# Swapping residues in a minibinder against a glutaredoxin domain-containing protein

The target was a glutaredoxin domain-containing protein from Pseudoalteromonas, and the sequence used may represent just one domain of it.

Target sequence: MNIIKYLALFVVTLGLGWFGGTYGLQAVQNIFASQQIEKGDYALYGINEQTQVKLYTTQWCPFCKKATEYLVSRKIEFIKVDIEKNPEALKEFEALGGEVLPIILVSDGLIRGFNEAALESQLKSKNLL

The site spanned the target's largely hydrophobic N-terminal helical stretch, together with helices and loops of the domain that follows. The binder was a 63-residue minibinder with two helices joined by a loop.

Starting binder sequence: DIIIILIIHFIITFFLNVIEKLLDQGPFPYKDKNYDYYEYLKERVREIRIIIEIIILIIIILA

Predicted starting complex, target first:
């Protein structure tokens, strides 16, 4: 009888820790999502009414893969450029700061790295999601 | 004693899950190209969590 109770408590605490960590992190990231979006005019980088989302990537970047998967799974239209295969894209990447991958442009916003909360927030604010 | 162990289990599970989620997002330094090390870290965190879960389960069984 006691071992069944202890095993049940083990499963419950595992679930609480797992879901608590997942939803706790999500809530914190949602609170700070707008602060992670650098507002500006990105028309010089190809952002216009037909092209609202542009992604600067490399082939080897793991977070670039995750950002691509996010946009595809939400059926978001975007342009993806490889900064190692496209010299012009590399110049744009460096002009935008050039320190981290990916760089994601959404309308008037720039997001450094794959920040799902920030990306979702910007997409929703521009009626793209 | 068991209550203390369960509290420690929750704390460890909570923070290790947070760390695993943070490793799935965020910026990646372009000049460093350490994506193999990124995958190594991700596997190590998963292994540590599994080992801790097994140890706690053994302690519960022996109590």

Structures and binding outcomes alike were predicted from models of the interface, and none was measured. Each round applied one or more swaps to the best design so far and was judged against it. The starting design had no reliable placement on the target, so its contacts were unknown.

## Round 1: Lys42Trp

Lys42, in the binder's second helix, gave way to a large aromatic side chain. The modelled interaction stayed about the same, and the swap was dropped. With the binder's placement still uncertain, there were no contacts to interpret.

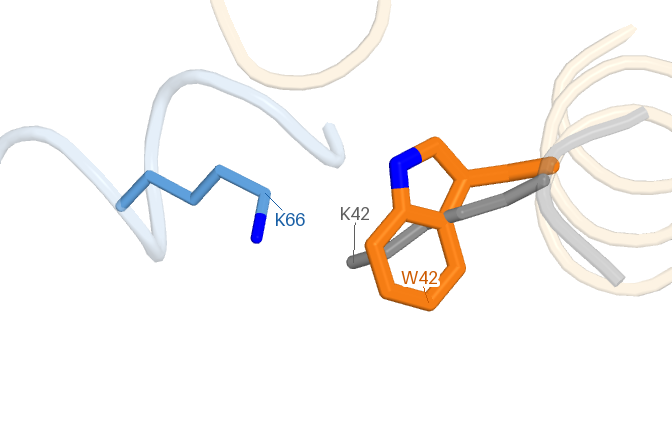
Lys42Trp is shown near target Lys66, with the old side chain gray, the new one orange and the target residue blue. In every panel, a dashed line is a polar contact in that particular model; the text counts only contacts that most of the models share.

## Round 2: Asp24Ile/Phe28Val

These swaps removed a charge from the binder's first helix and an aromatic ring from its loop. The pair was computed to be unfavorable and was discarded. No dependable complex emerged, and the cost could not be assigned to either swap.

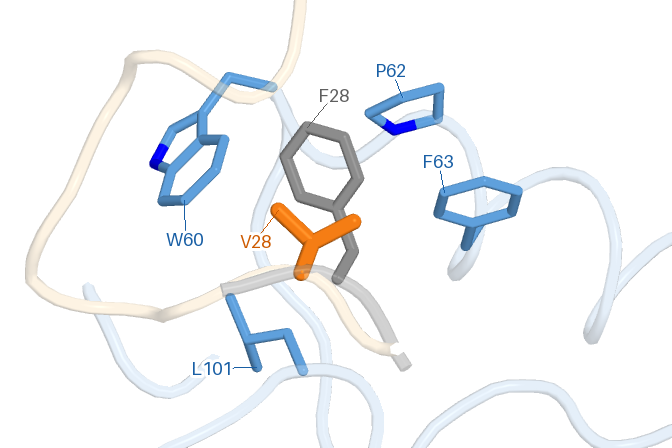
Phe28Val is shown with target Trp60, Pro62, Phe63 and Leu101.

## Round 3: Ile3Lys

Near the binder's N-terminus, hydrophobic Ile3 became a charged lysine. The prediction hardly moved, so isoleucine stayed. The lysine found no lasting partner on the target.

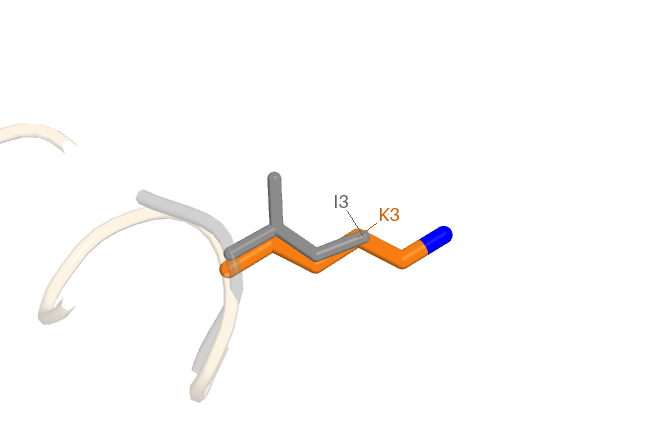
Ile3Lys is shown with no target residue close enough to draw.

## Round 4: Ile2Met/Phe14Ile/Ile60Leu

Binder Ile2 and Phe14 in the first helix and Ile60 in the second were exchanged for other hydrophobic residues. Together the swaps were computed to be neutral and were not kept. Reshaping these side chains left the binder's placement unresolved.

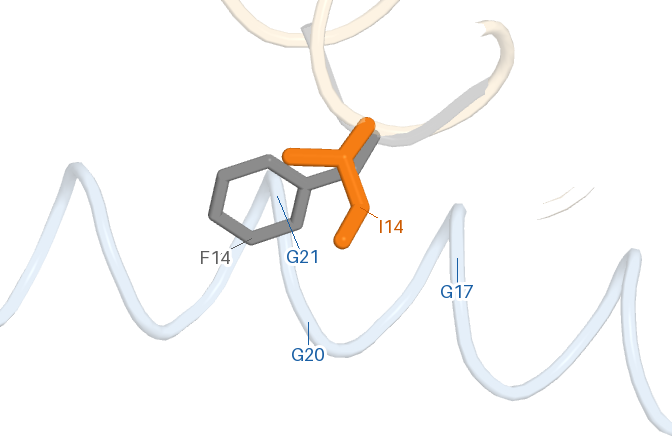
Phe14Ile is shown with target Gly17, Gly20 and Gly21.

## Round 5: Arg49Lys

Arg49, in the binder's second helix, became lysine, preserving the positive charge. The modelled interaction was essentially unchanged, and the starting design stood. Again there were no trustworthy contacts to examine.

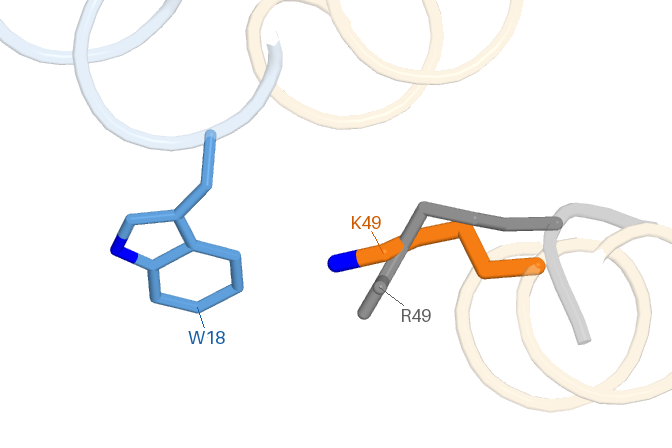
Arg49Lys is shown with target Trp18.

## Round 6: Asn17Gln/Ile60Leu

Binder Asn17, in the first helix, was lengthened by a methylene group, and Ile60, in the second, became its isomer leucine. Neither had known contacts. The modelled interaction got stronger, and both swaps were carried forward.

The binder now had a well-defined position. Its Gln17 hydrogen-bonded to target Trp18 and Thr22 and lay against both of them and Gly21, while its Leu60 rested on target Phe10. The longer amide plausibly reached partners that asparagine could not. Ile60Leu had brought no evident gain in round 4, but it had different companions there, so the credit remained shared.

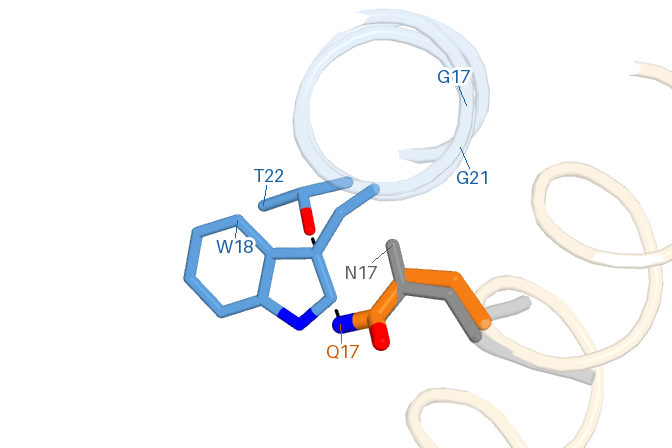
Asn17Gln is shown with target Gly17, Trp18, Gly21 and Thr22.

## Round 7: His9Asn/Ile19Leu/Pro27Ala

In the binder's first helix, His9 lay against target Phe10, Thr13 and Leu14 and hydrogen-bonded to Thr13, while Ile19 had no consistent partner. Binder Pro27, in the loop, touched target Val100. The combination made little computed difference and was set aside.

Asn9 kept the bond to target Thr13 and added one to the Phe10 backbone, but packed only against Phe10. Leu19 remained unengaged, and Ala27 still met target Val100. Elsewhere, binder Gln25 bonded to the backbone of target Glu116, and binder Leu60 reached target Tyr6. Gains and losses may have cancelled.

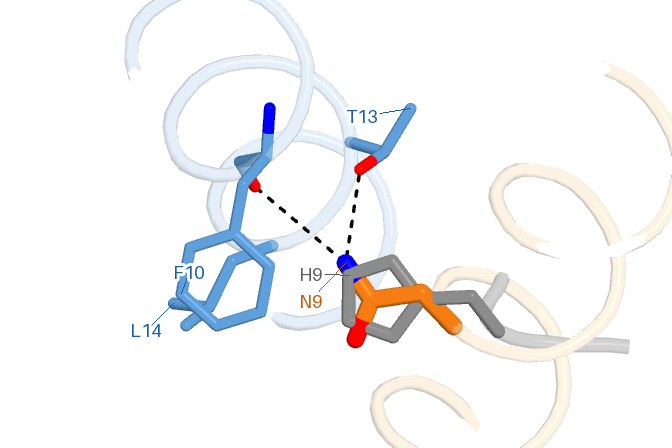
His9Asn is shown with target Phe10, Thr13 and Leu14.

## Round 8: Lys21Asn

Binder Lys21, which leaned on target Leu25 from the first helix, became a shorter, neutral asparagine. The modelled interaction held roughly steady, and lysine was retained. Asn21 still touched Leu25, which may explain the tolerance, although binder Gln17 lost its hydrogen bond to target Thr22.

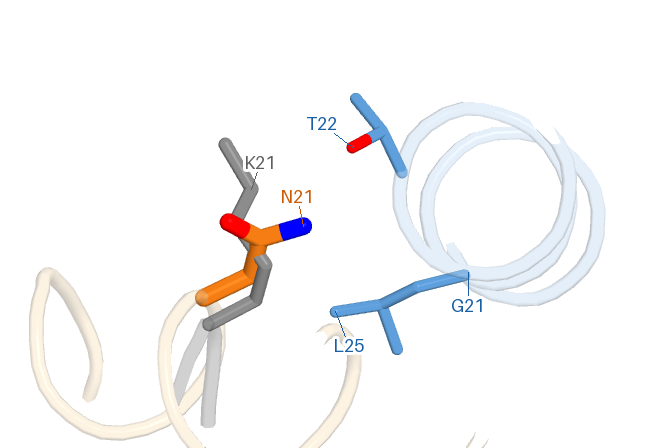
Lys21Asn is shown with target Gly21, Thr22 and Leu25.

## Round 9: Leu22Phe

The neighbouring binder residue, Leu22, also touched target Leu25. Replacing it with phenylalanine was computed to be unfavorable, and the swap was rejected. The binder no longer settled reliably on the target, perhaps because a rigid ring fitted poorly where leucine had nestled.

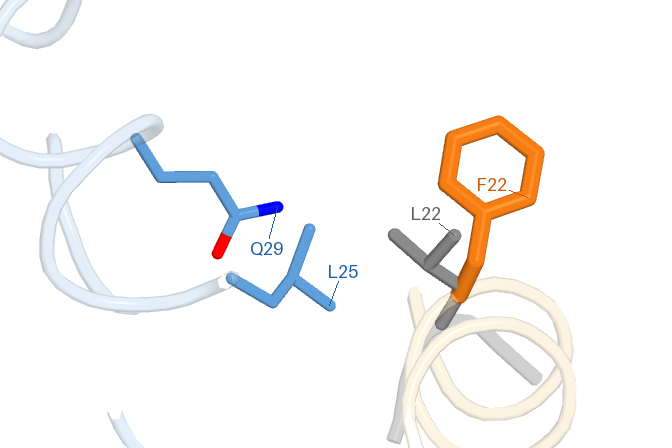
Leu22Phe is shown with target Leu25 and Gln29.

## Round 10: His9Val/Gln17Ser/Asp32Met

Binder His9 hydrogen-bonded to target Thr13, and binder Gln17 to target Trp18 and Thr22, whereas Asp32 in the binder's loop had no regular contact. With all three replaced, the modelled interaction got weaker, and the set was dropped. The placement became uncertain. Valine's side chain cannot hydrogen-bond and serine has a short reach, so either could have loosened the first helix, though neither was tested alone.

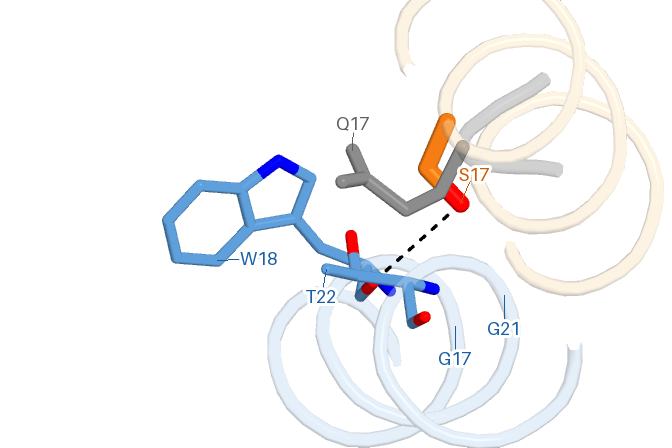
Gln17Ser is shown with target Gly17, Trp18, Gly21 and Thr22.

## Round 11: Leu60Ala

Binder Leu60, resting on target Phe10, was trimmed to alanine. This weakened the modelled interaction, so leucine stayed. The complex lost its defined arrangement, suggesting that a methyl group was too small to hold the end of the second helix against the aromatic ring.

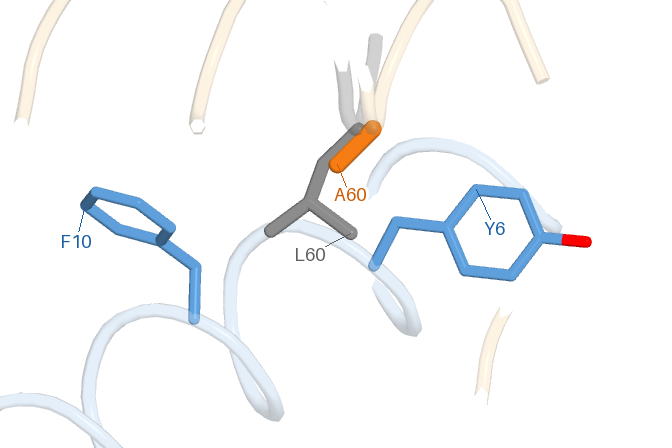
Leu60Ala is shown with target Tyr6 and Phe10.

## Round 12: Gln25Asp

At the start of the binder's loop, Gln25 hydrogen-bonded to target Gln29 and lay against Phe114. Aspartate here was computed to be unfavorable and was not adopted. No reliable placement remained. The shorter side chain may have failed to reach Gln29, and its charge may have been repelled by nearby target Glu116.

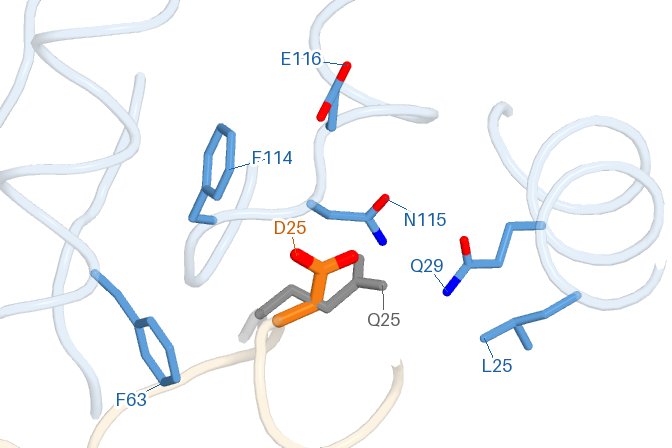
Gln25Asp is shown with target residues including Gln29, Phe114 and Glu116.

## Round 13: Pro27Ala

Binder Pro27, the loop residue touching target Val100, now became alanine on its own. The swap was computed to be favorable and joined the best design so far.

Ala27 kept the Val100 contact, and the gains appeared elsewhere. Binder Lys21 formed a salt bridge with target Glu116, binder Gln25 bonded to that residue's backbone, and binder Leu57 met target Leu7. Proline restricts backbone geometry, so removing it probably let the loop and its neighbours adjust to the target.

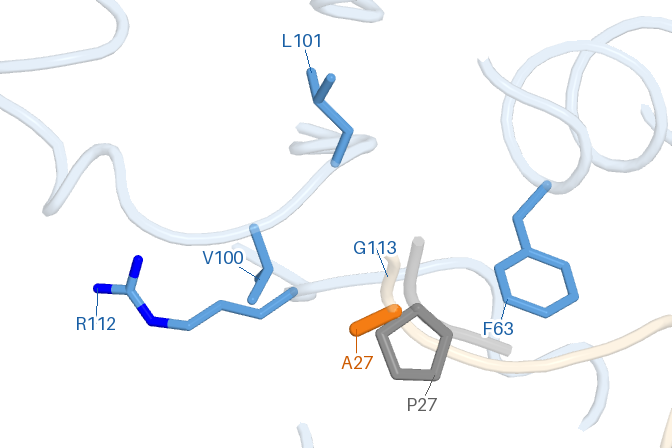
Pro27Ala is shown with target Phe63, Val100, Leu101, Arg112 and Gly113.

## Round 14: His9Asn

Binder His9, seated among target Phe10, Thr13 and Leu14, became asparagine with no accompanying swap. The modelled interaction got weaker, and histidine was kept.

Asn9 hydrogen-bonded to target Thr13 and the Phe10 backbone but no longer packed against Thr13 or Leu14. Binder Thr13 and Phe14 gained contacts with target Trp18 and Gly17, respectively, while binder Glu53 and Leu57 lost theirs with target Leu14 and Leu7. Added hydrogen bonding apparently did not replace the ring's packing. This cost may have masked the benefit of Pro27Ala in round 7.

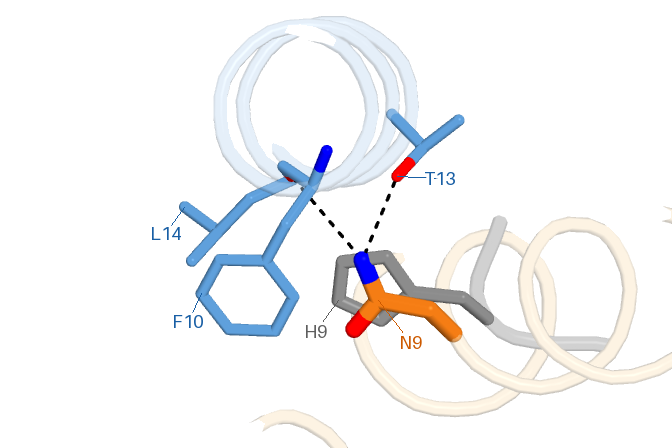
His9Asn is shown beside target Phe10, Thr13 and Leu14.

## Round 15: Pro29Ser

In the binder's loop, Pro29 only grazed target Trp60, Glu99 and Val100. Serine left the modelled interaction much as it was and was not retained in this round. Its own contact was equally faint. Binder Lys33 and Tyr35 picked up target Trp60 and Pro62, respectively, but binder Leu57 lost target Leu7, possibly an even trade.

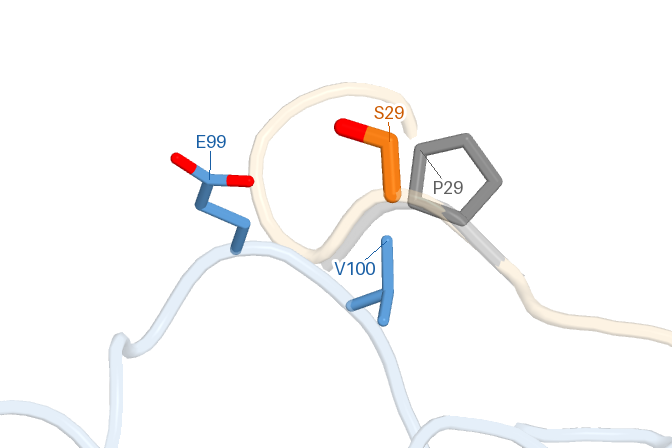
Pro29Ser is shown with target Glu99 and Val100.

## Round 16: Glu53Arg

Binder Glu53, which lay against target Leu14 from the second helix, became arginine, reversing its charge. The modelled interaction got far weaker, and the swap was discarded. The binder could no longer be placed with confidence. Arginine's bulk or charge may have disturbed the helix packing, but the Leu14 contact alone did not explain so large a loss.

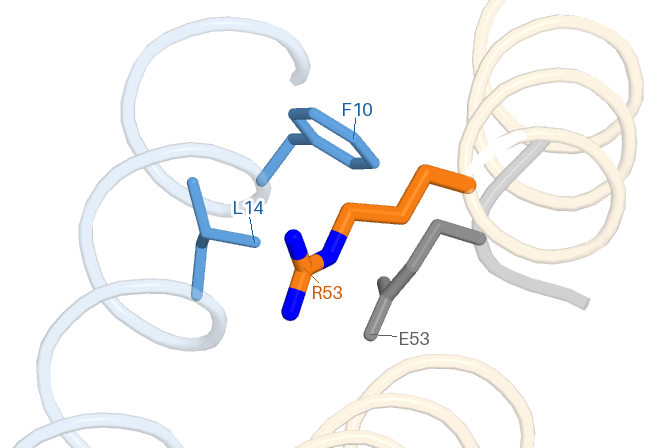
Glu53Arg is shown with target Phe10 and Leu14.

## Round 17: Glu39Tyr

Earlier in the same helix, binder Glu39 just brushed target Pro62. Tyrosine in its place strengthened the modelled interaction and was carried forward.

Tyr39 packed against Pro62, as binder Tyr35 now did too. Binder Lys33 met target Trp60, although binder Leu57 lost target Leu7. Those secondary shifts had also occurred without benefit in round 15, which pointed to the tyrosine itself. Aromatic faces generally pair well with proline rings.

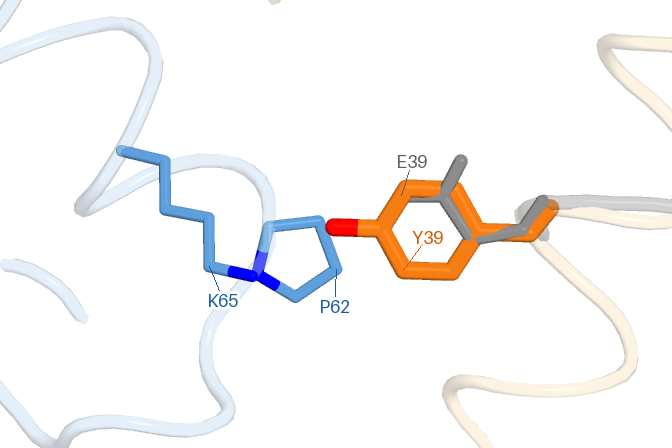
Glu39Tyr is shown with target Pro62 and Lys65.

## Round 18: Phe28Ile/Pro29Ser/Ala63Gln

Binder Phe28 touched target Trp60, Pro62 and Phe63 and shared a backbone hydrogen bond with Leu101. Binder Pro29 made only glancing contacts, and the C-terminal Ala63 made no persistent ones. The three swaps together were computed to be favorable, and all were kept.

Ile28 preserved the earlier contacts and added packing against target Cys61 and Leu101. Ser29 remained peripheral, while Gln63 reached target Tyr6. A closer fit in the loop, the new terminal contact or both may have helped. Only Pro29Ser had been tried alone, with little effect.

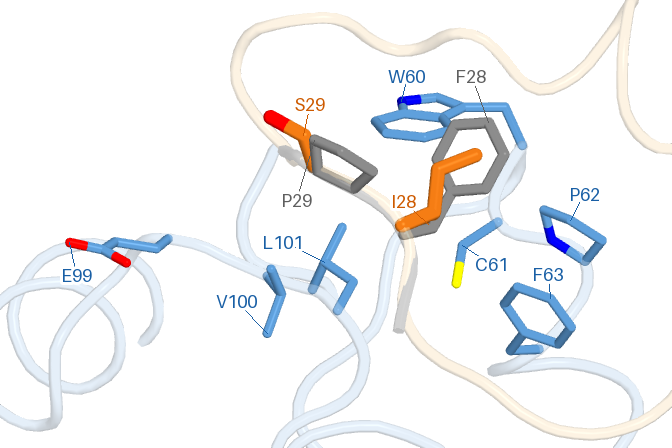
Phe28Ile/Pro29Ser is shown with target Trp60, Cys61, Pro62, Phe63, Glu99, Val100 and Leu101.

## Round 19: His9Tyr/Phe14Thr/Gly26Tyr

Binder His9 sat among target Phe10, Thr13 and Leu14, and binder Phe14 covered target Gly20 and Gly21. In the binder's loop, Gly26 hydrogen-bonded backbone to backbone with target Phe114. Replacing all three was computed to be strongly unfavorable, and none was kept.

The complex again became ill-defined. Tyrosine may have crowded either position or prevented a bend open to glycine, and threonine would cover less of the flat patch formed by the target's glycines. These effects could not be separated.

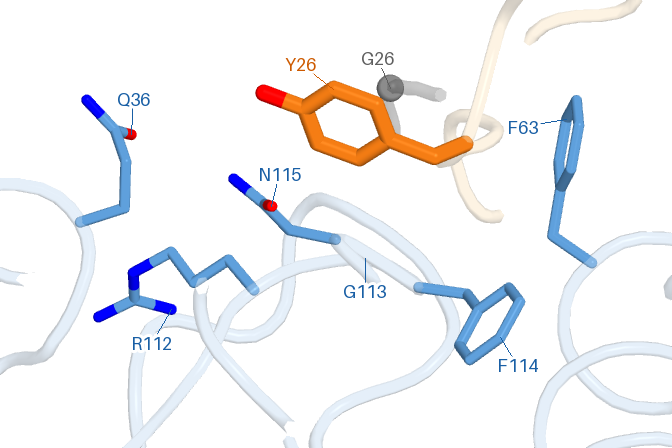
Gly26Tyr is shown with target residues including Phe63, Gly113, Phe114 and Asn115.

## The overall best design

The design from round 18 finished best, with a predicted interaction far stronger than that of the start and a confidently modelled interface. It carried Asn17Gln/Pro27Ala/Phe28Ile/Pro29Ser/Glu39Tyr/Ile60Leu/Ala63Gln.

Final binder sequence: DIIIILIIHFIITFFLQVIEKLLDQGAISYKDKNYDYYYYLKERVREIRIIIEIIILIILILQ

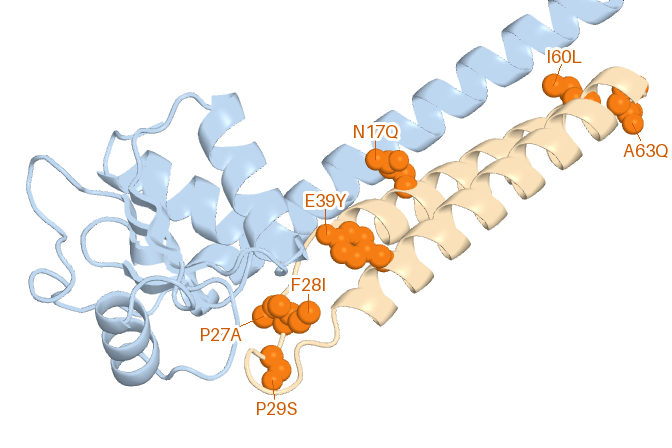
The final complex is shown with the target pale blue, the binder pale orange and the side chains that differ from the start as orange spheres.

## What this target wants from a binder

Along the target's N-terminal helical stretch, the predictions favored close packing combined with well-placed hydrogen bonds. The binder's first helix supplied a histidine ring at position 9 against target Phe10, Thr13 and Leu14, a long amide at 17 reaching target Trp18 and Thr22, and leucine at 22 against target Leu25. Binder Phe10 and Phe14 lay over the target's glycines, though their individual worth was not isolated. On the second helix, the models preferred glutamate at 53 beside target Leu14 and leucine at 60 against target Tyr6 and Phe10.

Against the rest of the domain, they favored an adaptable binder loop, with glutamine at 25, alanine at 27 and a hydrophobic residue at 28, where the best design had isoleucine. Binder Gly26, Ile28 and the untested Tyr30 made backbone hydrogen bonds to target Phe114, Leu101 and Glu99, respectively. An aromatic ring at binder position 39 suited target Pro62.

The predictions argued against asparagine at binder position 9, phenylalanine at 22, aspartate at 25, alanine at 60 and especially arginine at 53. They also disfavored Asp24Ile/Phe28Val and the combinations that replaced His9 together with Gln17, or with Phe14 and Gly26.